# Mutating a nanobody against a bacterial DUF4143 domain-containing protein

Target sequence: MSYYRTPAGVEIDFIIETAKRRPGSDPRVVAVEVKRAERWDRAWEKALLSLSASAGVKVERMIGVYCGTRAYRFGDVQVWPVADFVKALYGGDVF

Starting nanobody (VHH), numbered sequentially along the chain: QVQLVESGGGLVQAGGSLKVSCAASGRTVFNLNMAWFRQAPGKEREFVSGISFVGSTDYADSVKGRFTISRDNTKNTVSLQMDSLKPEDTAVYYCAADVKNDYAGYDPSDYDYWGQGTQVTVSS

Folding the sequences together gives this model.
Amino acid sequence: MSYYRTPAGVEIDFIIETAKRRPGSDPRVVAVEVKRAERWDRAWEKALLSLSASAGVKVERMIGVYCGTRAYRFGDVQVWPVADFVKALYGGDVF
Amino acid sequence: QVQLVESGGGLVQAGGSLKVSCAASGRTVFNLNMAWFRQAPGKEREFVSGISFVGSTDYADSVKGRFTISRDNTKNTVSLQMDSLKPEDTAVYYCAADVKNDYAGYDPSDYDYWGQGTQVTVSS
């Protein structure tokens, strides 16, 4: 896992490379933005969307994690309750 | 774009157990809301159990405590373990998938992808 700052200065909490990079190809990643709030704010998706639009990386999944109870889908961004996200990590279902 | 294939149906005595499985291709099952529906002859297709894309599960009242839905991403399968089976559980069981809702819905119209069904028969 690594911390990443986009060319526009937008920060993403976690970027996880999901497969070994082939020479000459872009890395494939899952990008995760984590918030301590109990209510999701759509503005927090900007960092994920900015990374997904960037050259030099292929973003397979964009995941927002928060302290609420409901899951949402906003286009290609999946929003997960932290409890569900931790269970999925434990089971190997995220990466 | 998503294909679903059920298996594991069969004949079982009342009180017995059976596991039906649904193999998904074209997408991984962890990105799908998935559900089991069932239909007895002359009856409407009814919700049995669902599992959301984040792993949240739900059950029809008639099967709560007897049926367990689970997902295995390594096999791209969703399974329904059916225990304490009753003759009224006899039906064709259908696997269904949805890529657009936030939860595993209860209505057949919530699902765009369907399997062919697998027959479960519970003898008394």
């Amino acid at each position: 896992m690594s911390y990443y700052r986009t060319p526009a200065g937008v920060e993403i909490d976690f970027i996880i490379e999901t497969a070994k990079r082939r020479p000459g190809s872009d890395p494939r990643v899952v990008a995760v933005e984590v918030k301590r709030a109990e209510r999701w704010d759509r503005a927090w998706e900007k960092a994920l969307l900015s990374l997904s639009a960037s050259a030099g990386v292929k973003v397979e999944r964009m995941i927002g994690v928060y302290c609420g109870t409901r899951a949402y889908r906003f286009g290609d961004v999946q929003v997960w309750p932290v409890a569900d996200f931790v269970k999925a990590l434990y089971g190997g279902d995220v990466f | 774009q998503v294909q679903l294939v059920e298996s594991g149906g069969g004949l079982v005595q009342a009180g017995g157990s059976l596991k039906v499985s649904c193999a998904a291709s074209g997408r991984t099952v962890f990105n799908l809301n998935m559900a089991w529906f069932r239909q007895a002859p002359g009856k409407e297709r009814e919700f049995v159990s669902g599992i959301s894309f984040v792993g949240s599960t739900d059950y029809a009242d008639s099967v709560k405590g007897r049926f367990t839905i689970s997902r295995d991403n390594t096999k791209n399968t969703v399974s329904l373990q059916m225990d304490s089976l009753k003759p009224e559980d006899t039906a064709v069981y259908y696997c269904a998938a949805d890529v657009k809702n936030d939860y595993a819905g209860y209505d057949p119209s919530d699902y765009d992808y369907w399997g062919q069904g697998t027959q479960v028969t519970v003898s008394s």

Every structure and effect described here comes from computer prediction, and none has been measured.

## Asn31Ser

Q: Is Asn31Ser, in the binder's CDR1, predicted to cost us anything in binding?

A: Yes, predicted binding is lost. Asn31 hydrogen-bonds to target Gln78 and, through its backbone, to target Arg73. With serine, the complex cannot be modelled reliably, perhaps because the shorter side chain cannot reach Gln78. The starting design remains the incumbent, our best so far.

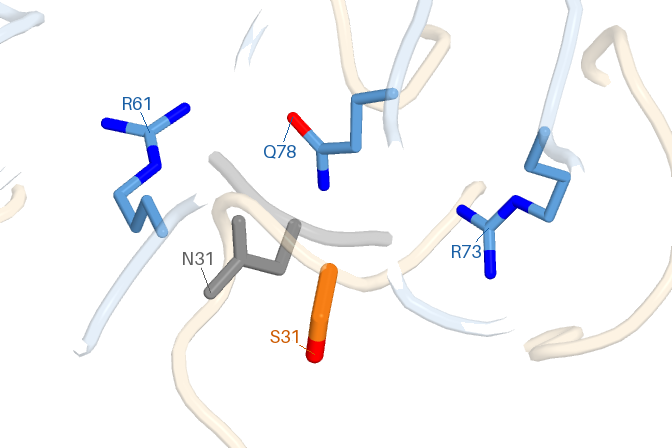
Asn31Ser near target Arg61, Arg73 and Gln78, with the old side chain gray, the new one orange and target residues blue. Dashes in these pictures mark polar contacts in a single prediction; the text goes by what most predictions agree on, which may be fewer bonds.

## Asn101Arg

Q: Is the Asn101Arg variant, in CDR3, expected to keep, gain or lose binding?

A: It is likely to gain binding, and it becomes the incumbent. Asparagine and arginine both make a backbone hydrogen bond to target Arg73. The new side chain finds no partner, so its contacts do not explain the gain.

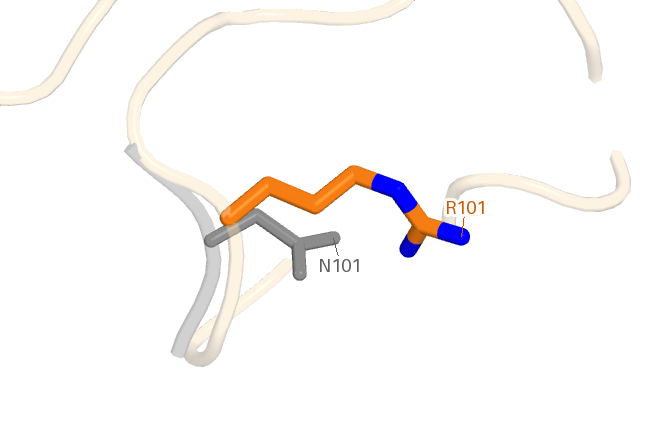
Asn101Arg, with no target residue close enough to draw.

## Phe53Asn and Asp102Ser

Q: Would you expect Phe53Asn in CDR2, together with Asp102Ser in CDR3, to loosen the binder's hold?

A: Yes, the predicted hold loosens greatly, and both mutations are dropped. Phe53 rests against target Ala71, Arg73 and Gln78. Asp102 lies against target Ala71 and Tyr72 and hydrogen-bonds to the Arg73 backbone. The variant has no dependable binding position. Both replacements shrink side chains that meet the same patch, but this pair cannot tell us how much each matters.

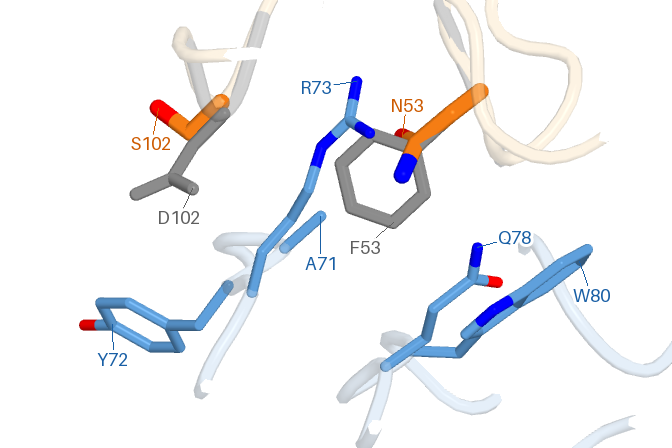
Phe53Asn and Asp102Ser, laid onto the earlier design's pose, near target Ala71, Tyr72, Arg73, Gln78 and Trp80.

## Asp102Tyr

Q: Which bin does Asp102Tyr belong in: predicted stronger binder, weaker binder or no change?

A: A much weaker predicted binder, so the incumbent stays. Aspartate fits beside target Ala71 and Tyr72 and bonds to the Arg73 backbone, whereas tyrosine leaves the binder's placement uncertain. A bulky, neutral ring probably suits this spot less well than a compact acid does.

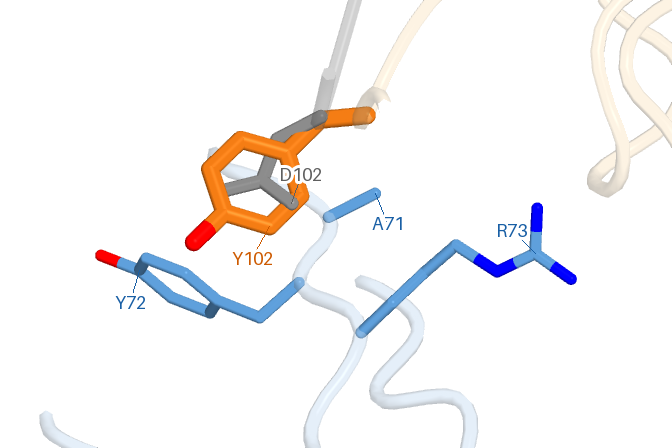
Asp102Tyr beside target Ala71, Tyr72 and Arg73.

## Asp98Glu

Q: Does Asp98Glu, in CDR3, cost us any predicted binding?

A: Yes, a great deal of predicted binding is lost, and we keep Asp98. The aspartate only grazes target Arg73, yet glutamate, with the same charge and one more methylene, yields no trustworthy complex. So light a contact hardly explains the loss. The extra length may disturb the loop's shape.

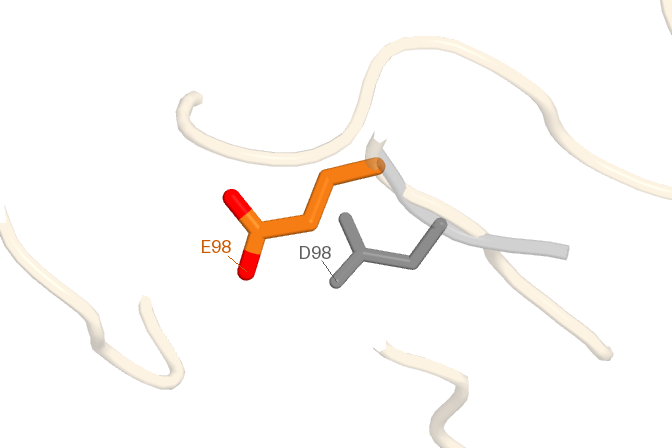
Asp98Glu, with no target residue near enough to show.

## Phe53Tyr

Q: Should we expect the Phe53Tyr variant to keep, gain or lose binding?

A: It is likely to lose binding heavily, and it is set aside. Phenylalanine lies against target Ala71, Arg73 and Gln78. Tyrosine adds only a hydroxyl, but the binder no longer settles convincingly on the target. The site seems to fit the plain ring closely, perhaps offering neither room nor a partner for a polar tip.

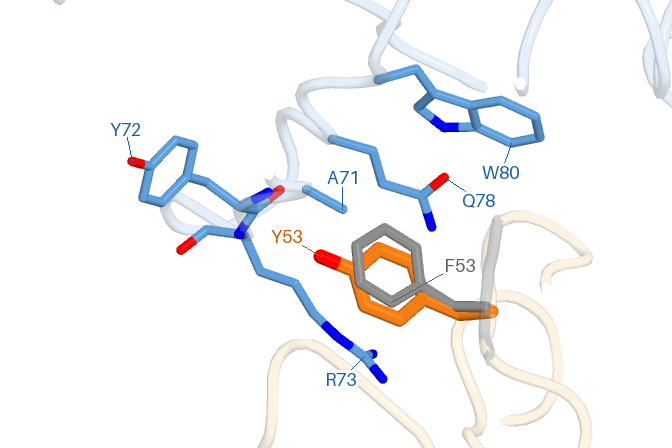
Phe53Tyr, laid onto the earlier design's pose, among target Ala71, Tyr72, Arg73, Gln78 and Trp80.

## Asn33Glu

Q: Would you expect Asn33Glu, in CDR1, to loosen the hold on the target?

A: Yes, the modelled hold is far looser, so Asn33 stays. It just brushes target Arg73, and an acid there could in principle form a salt bridge. Instead, no credible binding arrangement emerges. The contacts leave the cause open, though the added charge or length may unsettle the neighbouring loops.

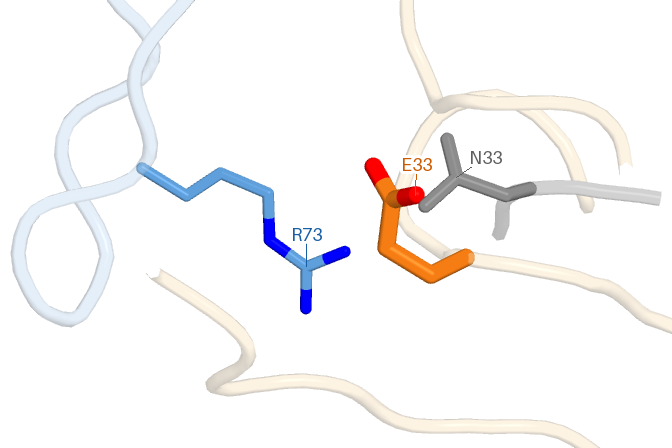
Asn33Glu next to target Arg73.

## Phe30Tyr and Val99Asp

Q: Where would you sort Phe30Tyr in CDR1 with Val99Asp in CDR3: predicted stronger, weaker or unchanged?

A: Stronger in the prediction, and the new incumbent carries both. Like phenylalanine, Tyr30 leans on target Arg61 and makes a backbone hydrogen bond to target Gln78. Asp99 keeps valine's backbone bond to target Arg73. Elsewhere, binder Asn73 loses a hydrogen bond to the backbone of target Asp93. These contacts do not account for the gain, and we cannot credit either mutation alone.

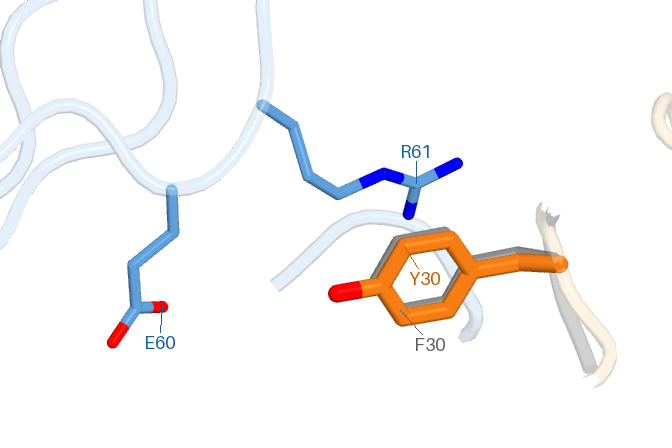
Phe30Tyr near target Glu60 and Arg61.

## Leu32Asn

Q: Is there a predicted cost in binding for Leu32Asn, in CDR1?

A: Yes, the predicted loss is large, and the incumbent stands. Leu32 makes only glancing contact with target Arg73, and with asparagine the docking becomes unreliable. Leucine's hydrophobic side chain may support the loop that presents binder Tyr30 and Asn31, a job for which a polar amide is poorly suited.

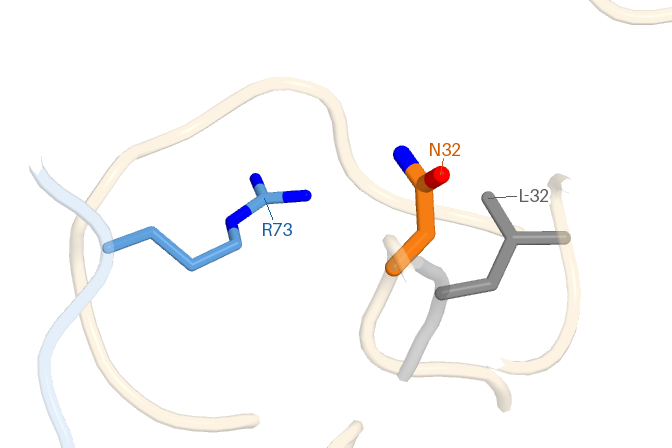
Leu32Asn beside target Arg73.

## Asp102Asn

Q: Is the Asp102Asn variant likely to keep, gain or lose binding?

A: It is likely to lose binding, so Asp102 is retained. Asparagine preserves the packing against target Ala71 and Tyr72 and the hydrogen bond to the Arg73 backbone. What goes is the negative charge, which probably helps near target Arg70 and Arg73. Indeed, Asp102 forms a salt bridge with Arg70 in the starting design. Keeping the shape may explain why this loss is milder than tyrosine's.

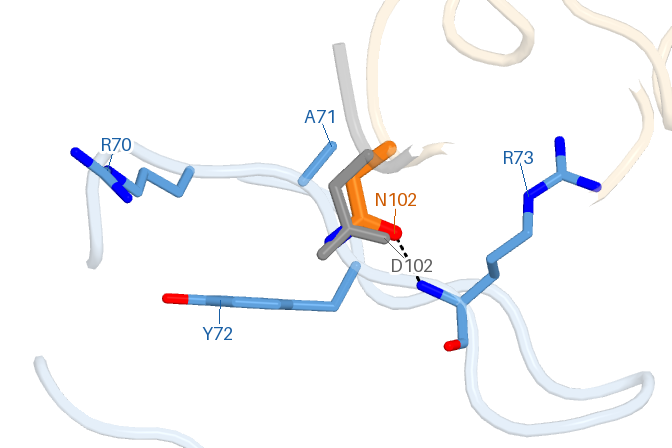
Asp102Asn with target Arg70, Ala71, Tyr72 and Arg73.

## Phe53Lys

Q: Would you expect Phe53Lys to loosen the binder's grip?

A: Yes, the predicted grip loosens sharply, and the mutation is discarded. In the current incumbent, Phe53 touches target Tyr72 as well as Ala71, Arg73 and Gln78. Lysine gives no well-defined complex. Its flexible chain lacks the ring's flat face, and its positive charge is probably unwelcome beside Arg73.

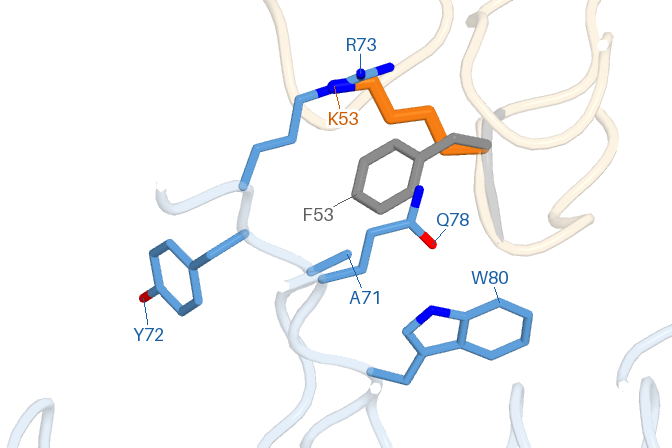
Phe53Lys, placed on the earlier design's pose, near target Ala71, Tyr72, Arg73, Gln78 and Trp80.

## Phe53Leu

Q: Into which bin does Phe53Leu go: predicted stronger binder, weaker binder or no change?

A: A far weaker predicted binder, so the incumbent is unchanged. The ring's packing against target Ala71, Tyr72, Arg73 and Gln78 gives way to an uncertain placement. Leucine is hydrophobic too, so that property alone appears insufficient. Its smaller, branched shape probably cannot cover the same surface.

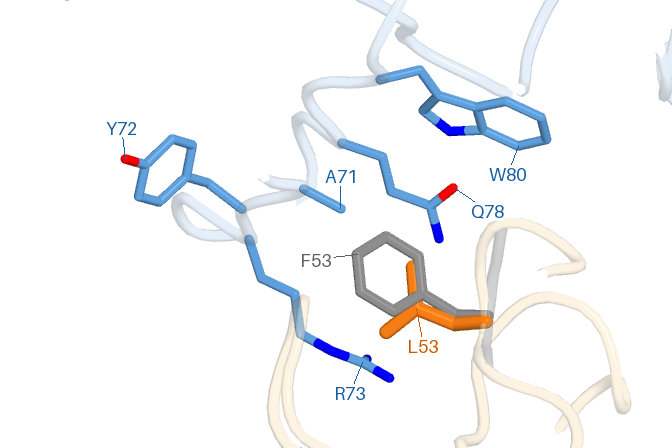
Phe53Leu, overlaid on the earlier design's pose, with target Ala71, Tyr72, Arg73, Gln78 and Trp80.

## Phe53Asn

Q: Does Phe53Asn on its own cost us anything in predicted binding?

A: Yes, predicted binding falls steeply, and we keep Phe53. A small polar amide seems unable to replace the ring against target Ala71, Tyr72, Arg73 and Gln78, and no dependable complex forms in the model. This mutation could therefore explain the earlier loss with Asp102Ser, leaving serine's own effect unknown.

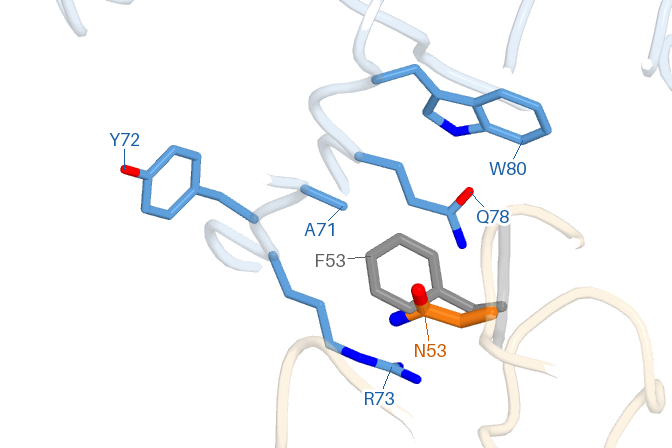
Phe53Asn, set onto the earlier design's pose, beside target Ala71, Tyr72, Arg73, Gln78 and Trp80.

## Ser56Arg

Q: What should we expect of the Ser56Arg variant, in CDR2: binding kept, gained or lost?

A: It is likely to gain binding, and it takes over as the incumbent. Serine scarcely reaches Asp84, on a target helix. Arginine lies against that residue, forms a salt bridge with it and hydrogen-bonds to the backbone of target Thr69, in a loop. Its length and charge appear to suit both partners, outweighing the loss of binder Phe53's contact with target Tyr72.

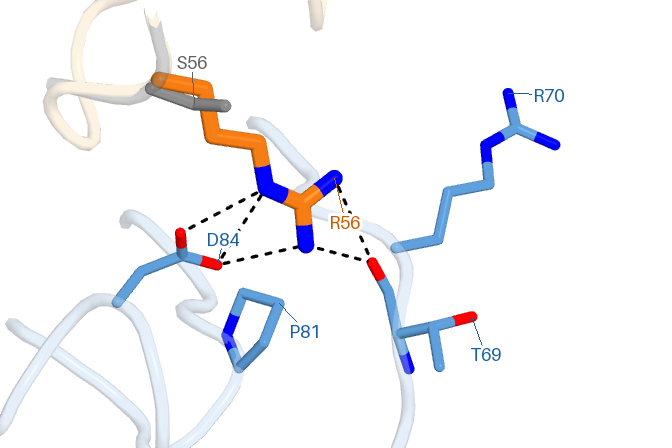
Ser56Arg near target Thr69, Arg70, Pro81 and Asp84.

## Tyr30Gln and Arg56Asn

Q: Would you expect Tyr30Gln together with Arg56Asn to loosen the hold?

A: Yes, the predicted hold loosens greatly, and neither mutation is kept. Gln30 retains the contacts with target Arg61 and Gln78 and adds hydrogen bonds to the backbone of target Asp93 and Val94. Binder Arg71 also gains a salt bridge with Asp93. Asn56, however, only skims target Asp84, giving up the salt bridge and the bond to Thr69. That is a plausible cause, but losing the ring at binder position 30 may matter too. New contacts do not guarantee a better design.

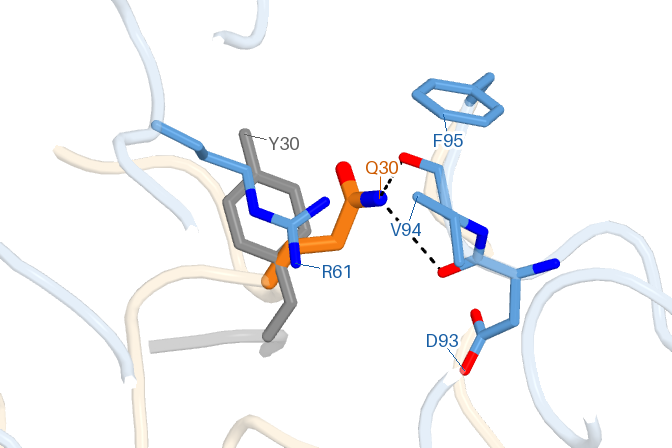
Tyr30Gln near target Arg61, Asp93, Val94 and Phe95.

## Thr28Pro

Q: How would you sort Thr28Pro, in CDR1: predicted stronger binder, weaker binder or no change?

A: A stronger predicted binder, and it becomes the incumbent. Neither threonine nor proline makes lasting contact with the target, and binder Asn73 loses a hydrogen bond to target Asp93, so the contacts offer no explanation. Proline restricts the backbone and may steady CDR1 in a useful shape.

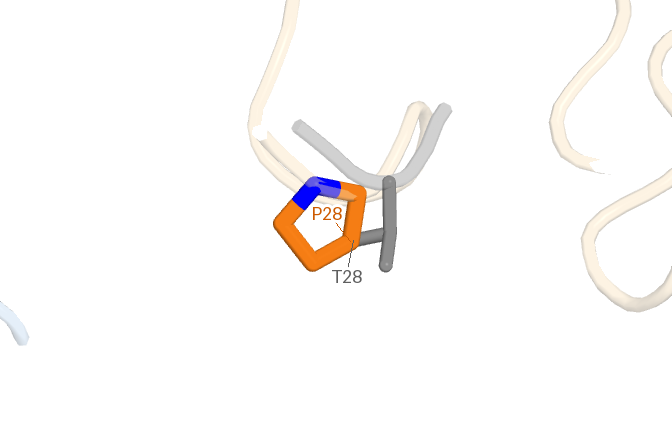
Thr28Pro, with no target residue within drawing range.

## The final design

The best design overall carries Thr28Pro, Phe30Tyr, Ser56Arg, Val99Asp and Asn101Arg. It is predicted to bind far better than the starting nanobody, with a confidently modelled interface.

Final sequence: QVQLVESGGGLVQAGGSLKVSCAASGRPVYNLNMAWFRQAPGKEREFVSGISFVGRTDYADSVKGRFTISRDNTKNTVSLQMDSLKPEDTAVYYCAADDKRDYAGYDPSDYDYWGQGTQVTVSS

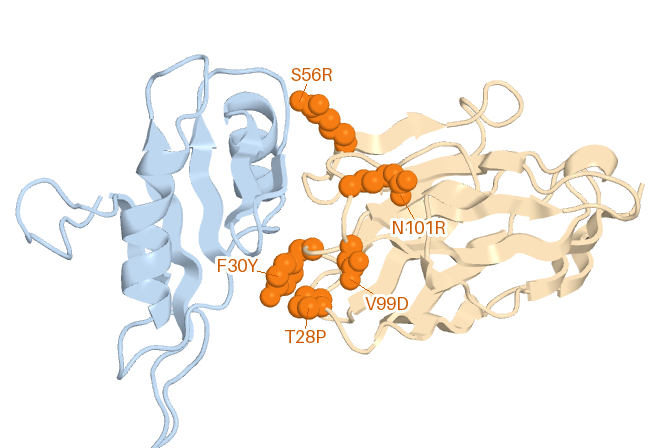
The whole final complex, with the target pale blue, the binder pale orange and side chains that differ from the start shown as orange spheres.

## What this target wants from a binder

The predictions favor a binder centred on the target's stretch from Ala71 to Arg73 and on nearby Gln78. Binder position 53 needs phenylalanine, which touches all of these in the final design. Tyrosine, leucine, lysine and asparagine each bring a large predicted loss. Position 102 prefers aspartate, a compact acid that bonds to the target's Arg73 backbone, and position 31 prefers asparagine, which reaches target Gln78.

Around this centre, the predictions favor arginine at binder position 56 to engage target Asp84 and Thr69. The best design also has an aromatic ring at position 30 against target Arg61, and the unmutated Val54 against target Ala71, Trp80 and Asp84. Proline at 28 and arginine at 101 help for reasons the contacts do not reveal, while aspartate at 99 is supported only alongside Tyr30.

The predictions argue against treating a light contact as a free position: Leu32Asn, Asn33Glu and Asp98Glu all fare far worse. They also discourage assuming that a similar side chain is safe near target Arg73, where an added hydroxyl, an extra methylene or a missing charge is enough to weaken predicted binding.